# A Minibinder Against the Frizzled-3 FZ Domain

The surface covered by this minibinder lay on the FZ domain of Drosophila melanogaster Frizzled-3. It consisted mostly of loops, with a few helical residues, and mixed hydrophobic side chains with charged groups and exposed backbone.

Target sequence: PNGLQCQPIAVSACQGLGYNMTALPNLAGHTNQLEAELQIAKLVPLIESGCSRRARFLLCSSLFPLCTPDVPRPVAACKLLCETVRGECMENAPPELMELWPSFLNCDGLPQPEKHELCMQI

Starting binder, 63 residues: SKAEQRKNADFVANFLLEFAEKLIGKGMTVKEFVAFIERLQRQGVVTKLAVEAAKEKVAKRFN

The predicted pose of the binder on its target:
């Protein structure tokens, strides 16, 4: 069986997350970092809106999940982090901000520590 | 910003504690935990800021 292949995060918008290694495919199904870069560029207005101090971490970690050879799957953000950001950014949001929420990101599909799943949590 | 980077490092640090506990076990010593996360830092997986945040958390947990 093929091992998980970790690579450095090459996209400047997603530096400074606290980790440097990621793997593909990501949560959106991208098979290369260029696809992920184009997706994060569409999300920059949401990130820069200031709606949530956690938005960049959530969005970047969904596109560039943490990779280490010590786990068989890349590690993403936990469901609670996603729900927190969604609540902060979408509650009472103007329609133009609401339409920026990415269709690939469904908080219900993200891992939960209470189910003994590894993920990056608040 | 530096404040944002510290917050992000905290998310990673929380993961590191759970990851180490799962891999090493609930009998993990502070020394074993520190050796584990410093290895991840040397391998380029996690940043120094995340390692420092994780060390702070384990210190609070053990005393």
């Amino acid at each position: 069986p093929n091992g998980l292949q970790c690579q450095p995060i090459a996209v400047s918008a997603c530096q400074g997350l606290g980790y440097n290694m990621t793997a593909l495919p990501n949560l959106a199904g991208h098979t290369n970092q260029l696809e992920a870069e184009l997706q994060i560029a569409k999300l920059v207005p949401l990130i820069e809106s200031g709606c949530s101090r956690r938005a960049r971490f959530l969005l970047c970690s969904s596109l560039f999940p943490l990779c280490t050879p010590d786990v068989p799957r890349p590690v993403a953000a936990c469901k609670l982090l996603c729900e927190t950001v969604r609540g902060e950014c979408m509650e009472n949001a103007p329609p133009e901000l609401m339409e920026l929420w990415p269709s690939f990101l469904n908080c219900d599909g993200l891992p939960q520590p209470e189910k003994h799943e590894l993920c990056m949590q608040i | 910003s530096k404040a944002e980077q510290r917050k992000n490092a905290d998310f990673v640090a929380n993961f590191l504690l759970e990851f180490a506990e799962k891999l090493i076990g609930k009998g993990m010593t502070v020394k074993e935990f520190v050796a584990f996360i410093e290895r991840l830092q040397r391998q380029g997986v996690v940043t120094k800021l995340a390692v420092e945040a994780a060390k702070e958390k384990v210190a609070k947990r053990f005393n």

All structures and binding effects here were computed rather than measured, and may be mistaken. Each round mutated the parent sequence, meaning the best design up to that point.

## 1. T47F

Binder Thr47, in a loop, hydrogen-bonded to the backbone of target Gly18 and rested against Tyr19. T47F made for a far worse predicted binder. No reliable binding position emerged, perhaps because the ring was too bulky and lacked threonine's hydroxyl.

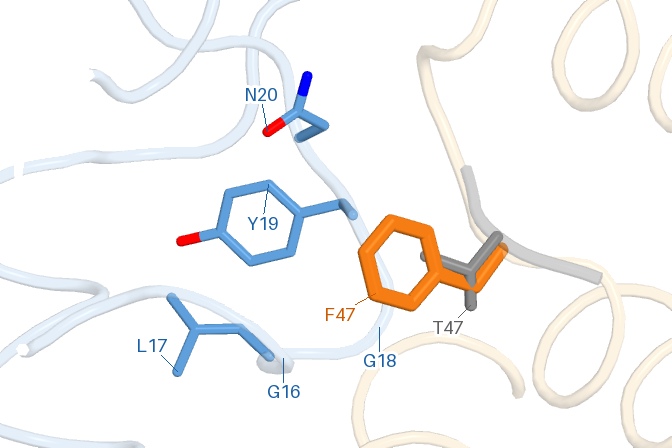
T47F near target Gly18 and Tyr19, with the old side chain gray, the new one orange and target residues blue. Each close-up shows one of several predicted models, with close polar atoms joined by dashes; a bond that most other predictions lack is treated as absent in the text.

## 2. N8T, A9Y, T47L

In binder helix 1, Asn8 hydrogen-bonded to target Gly16 and Ala9 grazed Leu17, while the loop's Thr47 held target Gly18. With these mutations, the modelled grip was far worse. The binder could not be placed confidently. Losing Thr47 again was a plausible cause, though not isolated.

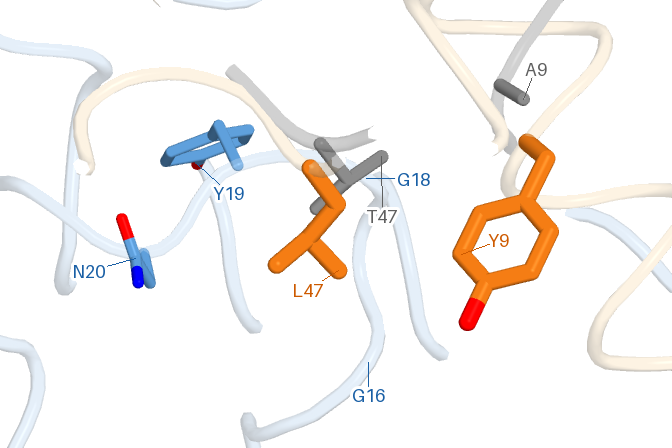
T47L and A9Y with target Gly16, Gly18, Tyr19 and Asn20.

## 3. Q5S, A9W, F11Y

Binder Gln5 touched target Gly16, Ala9 grazed Leu17, and Phe11 lay against Arg54, Phe57 and Ile122. Relative to the parent sequence, predicted affinity was lowered. Ser5 met target Arg53, Trp9 made little contact, and Tyr11 added Leu81 and Gln121. Binder Asn8 lost its hydrogen bond, which may have contributed.

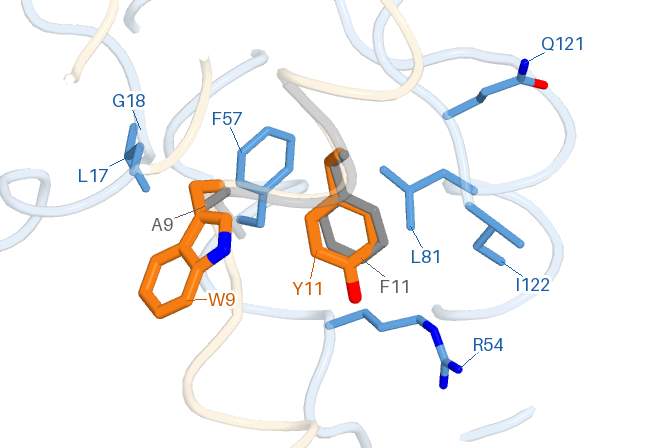
F11Y and A9W with target Leu17, Arg54, Phe57 and Ile122.

## 4. K55E

Binder Lys55, in helix 3, had no lasting target contact. Computed binding after K55E was about unchanged. Glu55 made none either, which probably explained why charge reversal was tolerated.

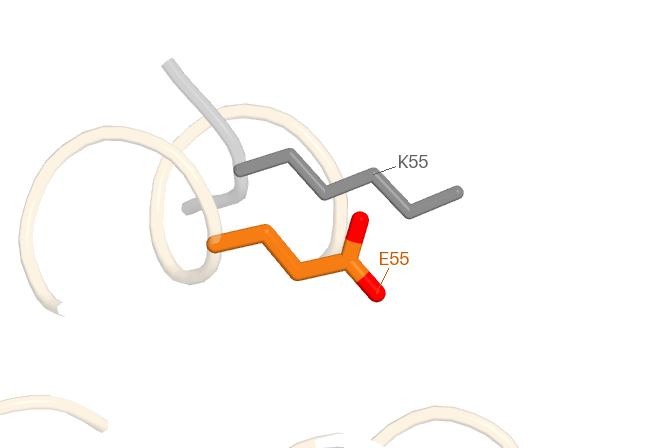
K55E, with no target residue close enough to draw.

## 5. K22V

Binder Lys22, in helix 1, hydrogen-bonded to the backbone of target His116 and touched Leu118. Following K22V, the target was predicted to be bound far better, and this became the parent sequence. Val22 made no persistent contact, although binder Phe11 gained a backbone hydrogen bond with target Gln121. The local contacts did not explain so large a gain.

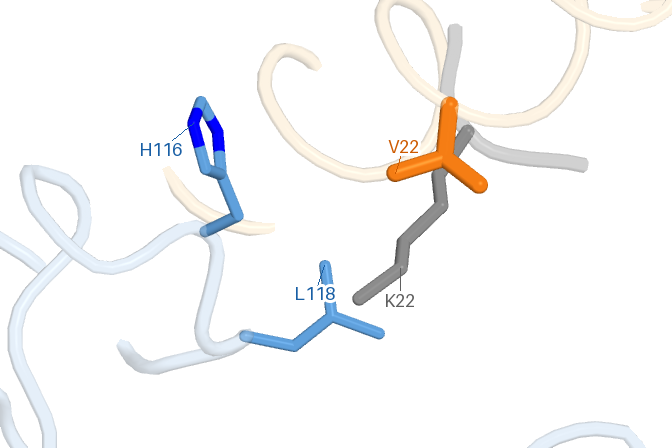
K22V with target His116 and Leu118.

## 6. R39N

Binder Arg39, in helix 2, formed a salt bridge with target Asp70. R39N made for a worse predicted binder. The shorter, neutral Asn39 had no steady partner, suggesting that positive charge near Asp70 was useful.

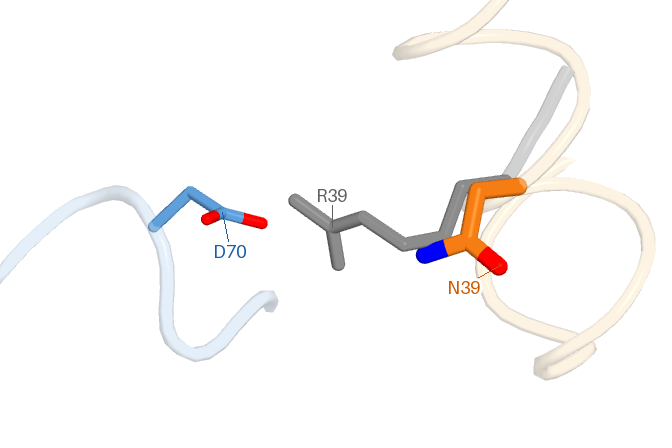
R39N with target Asp70.

## 7. E4Q, A9E, F11K

Binder Glu4 paired with target Arg56, Ala9 skimmed Leu17 and Gly18, and Phe11 covered Phe57, Leu81 and Ile122. With these mutations, the expected grip was far worse. No dependable complex formed. Lysine in a hydrophobic patch beside target Arg54 was one likely problem, but the effects could not be separated.

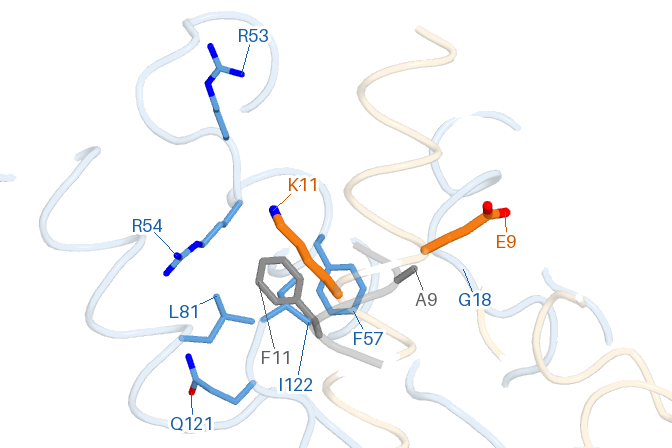
F11K and A9E with target Gly18, Arg54, Phe57 and Ile122.

## 8. N8I, F36E, L40Q

Binder Asn8 bonded to target Gly16, while in helix 2 Phe36 touched target Asp70 and Leu40 brushed Thr68 and Asp70. Predicted affinity fell far below that of the parent sequence. Placement became uncertain, possibly because Ile8 lacked a hydrogen-bonding side chain or Glu36 repelled Asp70.

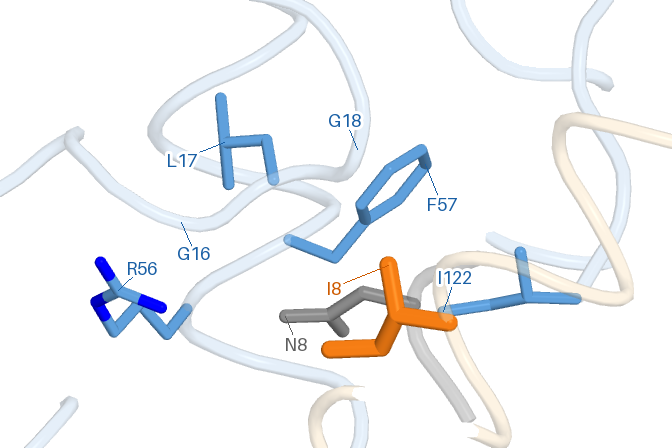
N8I with target Gly16, Leu17 and Phe57.

## 9. V45I

Binder Val45, in the loop, paired backbones with target Asn20 and touched Leu66 and Thr68. Modelled binding after V45I was essentially unchanged. Ile45 kept the backbone bond and exchanged Leu66 for Met21, apparently an even hydrophobic trade. It was not adopted in this round.

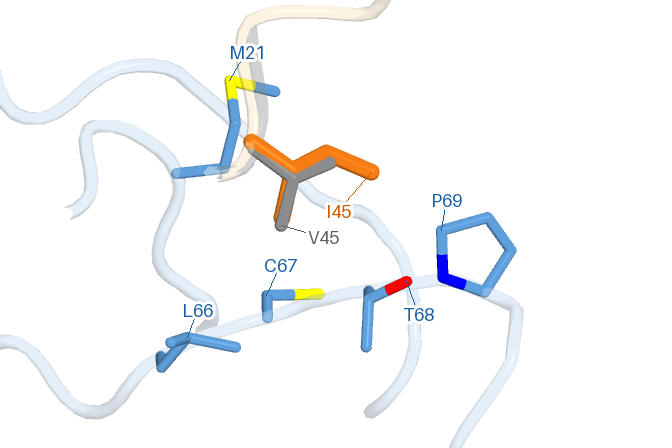
V45I with target Met21, Leu66 and Thr68.

## 10. F11L, Q43K, V45I

Binder Phe11 covered the patch around target Phe57, Gln43 in helix 2 had no regular partner, and Val45 touched Leu66 and Thr68. With these mutations, the predicted grip was about the same, and the parent sequence stayed. Leu11 retained only Phe57 and Ile122, Lys43 remained free, and Ile45 reached Met21. A smaller hydrophobe at position 11 seemed adequate in this combination.

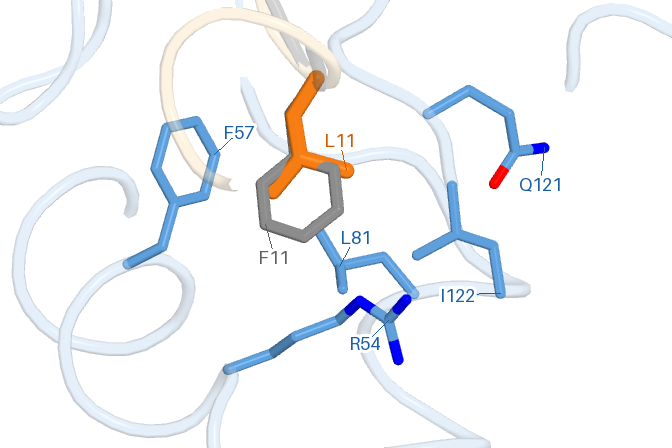
F11L with target Arg54, Phe57, Leu81 and Ile122.

## 11. E18Q, V22K, V45I

Binder Glu18, in helix 1, touched target Leu118, Val22 had no steady contact, and Val45 lay against Leu66 and Thr68. Together, the mutations made for a slightly better predicted binder, the new parent sequence.

Gln18 reached target Pro113 and hydrogen-bonded to the backbone of Cys119, Lys22 regained His116 and Leu118, and Ile45 met Met21. Unlike glutamate, glutamine can donate a hydrogen bond, which may have helped. No single mutation could be credited, nor was it clear why undoing K22V was tolerated.

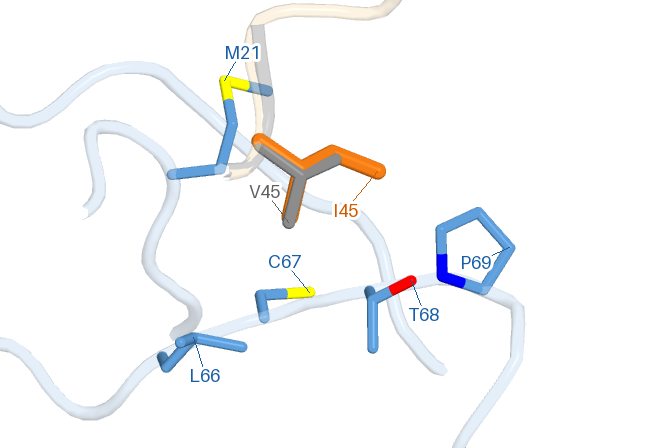
V45I with target Met21, Leu66 and Thr68.

## 12. N14Q, Q18L, F19E

Along binder helix 1, Asn14 and Gln18 bonded to the backbones of target Gln121 and Cys119, and Phe19 lay against Asp70 and Val71. Computed binding after these mutations was greatly reduced. No trustworthy arrangement emerged. Leu18 could not supply the amide's bond, and Glu19 may have repelled Asp70.

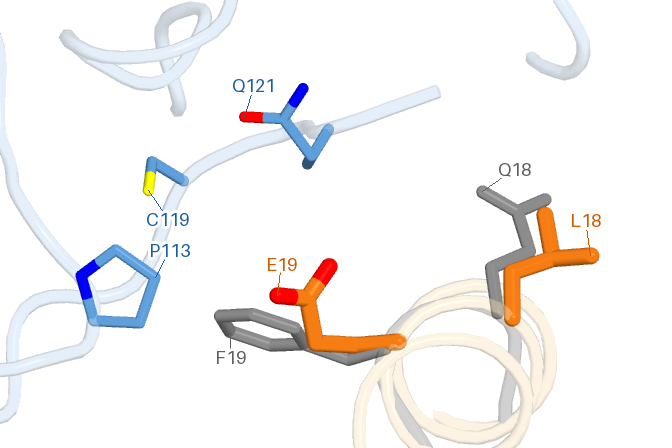
Q18L and F19E with target Pro113, Cys119 and Gln121, the old binder superimposed on the new pose.

## 13. K7W

Binder Lys7, in helix 1, sat near the like charge of target Arg54. Following K7W, the target was expected to be bound about as well as by the parent sequence, which was retained. Trp7 leaned on target Arg53, so neither this contact nor relief of repulsion seemed worth much.

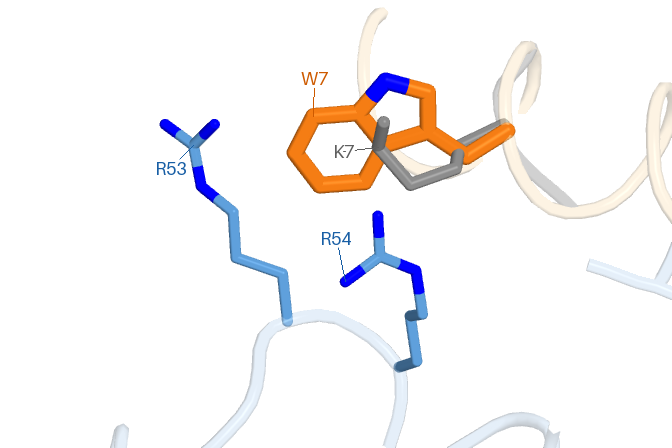
K7W with target Arg53 and Arg54.

## 14. I45T

Binder Ile45 paired backbones with target Asn20 and touched Met21 and Thr68. I45T made for a slightly worse predicted binder. Thr45 kept Asn20 and Met21 but lost Thr68, suggesting a mild preference for a fully nonpolar side chain.

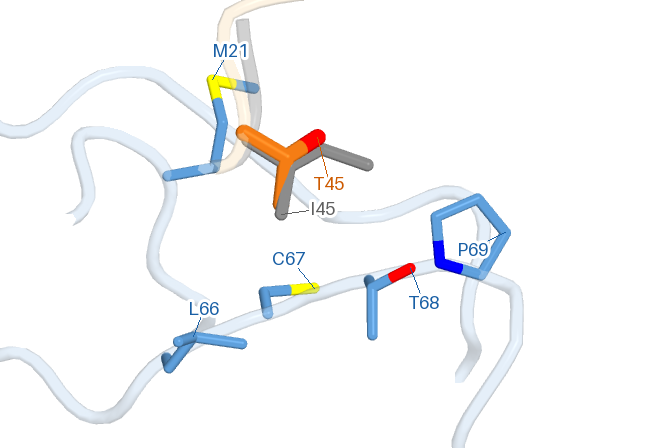
I45T with target Met21 and Thr68.

## 15. K7Y

Binder Lys7 still lay near target Arg54. With K7Y, the modelled grip was about the same, and the mutation was left behind. Tyr7 touched target Arg53 and hydrogen-bonded to Arg54, but binder Asn8 lost its hydrogen bond and Arg39 its salt bridge, perhaps cancelling the gain.

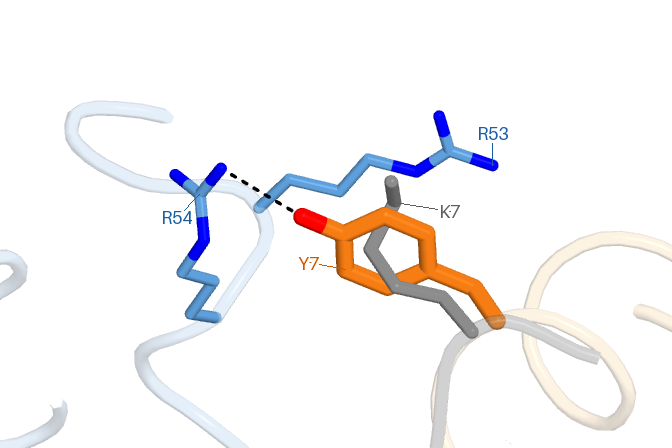
K7Y with target Arg53 and Arg54.

## 16. V12Y, F15I, F36R

Binder Val12 sat against target Gly18 and Phe57, Phe15 nestled among Leu66, Val75, Leu118 and Met120, and Phe36 touched Asp70. Relative to the parent sequence, predicted affinity was sharply lowered. The binder found no convincing position. Crowding by Tyr12 or poorer filling by Ile15 was plausible, but neither was tested alone.

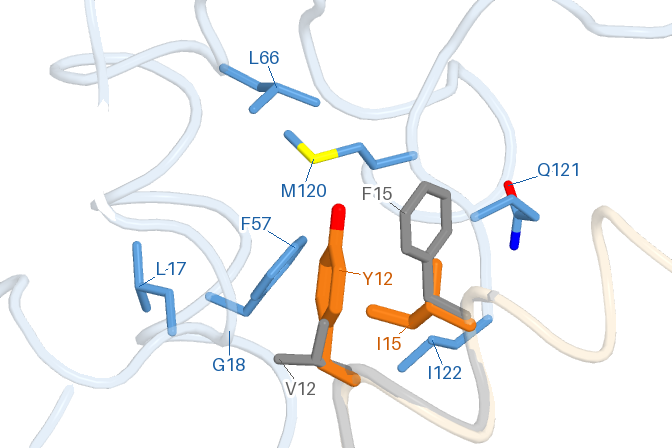
V12Y and F15I with target Gly18, Phe57, Leu66 and Met120, the old binder superimposed on the new pose.

## 17. F36K

Binder Phe36 rested its ring against target Asp70. With F36K, the predicted grip was slightly better, and this became the parent sequence. Lys36 formed a salt bridge with Asp70, probably suiting the carboxylate better than a nonpolar ring had.

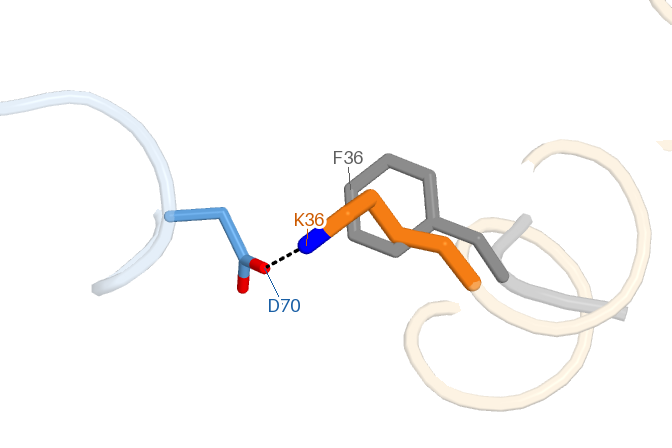
F36K with target Asp70.

## 18. E21K

Binder Glu21, in helix 1, had no stable target partner. Following E21K, computed binding roughly matched the parent sequence, which stayed. Lys21 also remained uninvolved, so its charge presumably mattered little.

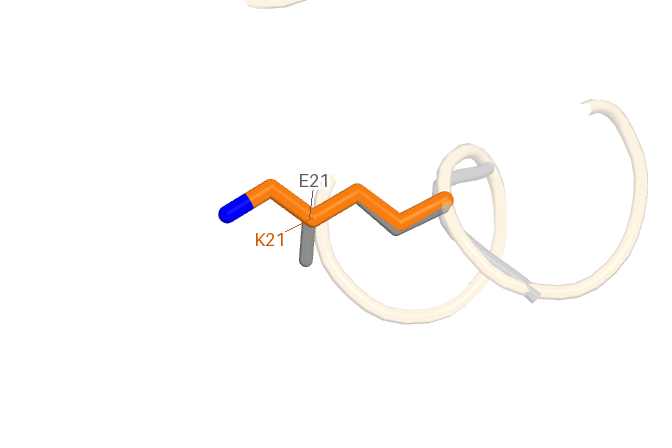
E21K, with no target residue close enough to draw.

## 19. L40N

Binder Leu40 only brushed target Thr68 and Asp70. Predicted binding after L40N was about unchanged, and the mutation was not kept. Asn40 hydrogen-bonded to Asp70, but binder Lys22 lost its contacts, possibly offsetting that bond.

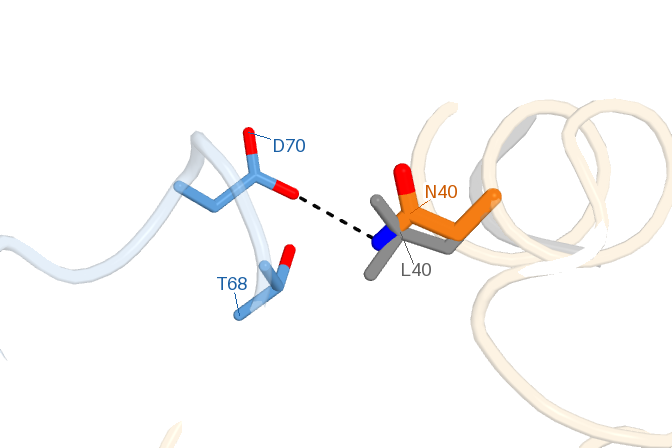
L40N with target Thr68 and Asp70.

## The resulting design and the target's preferences

The best design came from round 17. It differed from the start by E18Q, F36K and V45I, and was predicted to bind far better, with a confidently modelled interface.

Final sequence: SKAEQRKNADFVANFLLQFAEKLIGKGMTVKEFVAKIERLQRQGIVTKLAVEAAKEKVAKRFN

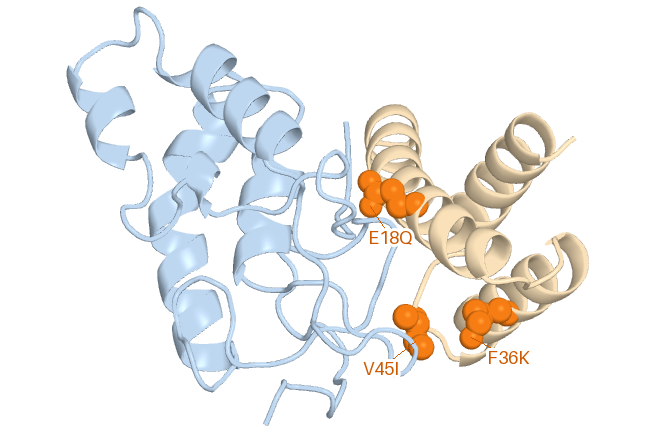
The final complex, with the target pale blue, the binder pale orange and side chains differing from the start as orange spheres.

The predictions favored a hydrophobic face on binder helix 1: Phe11 and a compact Val12 against target Phe57, Phe15 against Leu66 and Met120, and Phe19 against Val71. Around it, the binder's Asn8, Asn14 and Gln18 offered amides to exposed target backbone. Evidence for these positions came from contacts and combined mutations. At position 22, both valine and lysine appeared in improved designs.

In the binder loop, the models favored threonine at 47 and valine or isoleucine at 45, pairing backbones with target Gly18 and Asn20. In helix 2, they favored positive Lys36 and Arg39 facing target Asp70, although the Arg39 bridge sometimes vanished without a net penalty. Binder positions 7, 21, 40 and 55 tolerated the single mutations tried.

The predictions argued most directly against a bulky hydrophobe at 47 and a short, neutral residue at 39. Less certainly, they discouraged charges on the hydrophobic face, acids near target Asp70, and removal of the amides that held the target's backbone.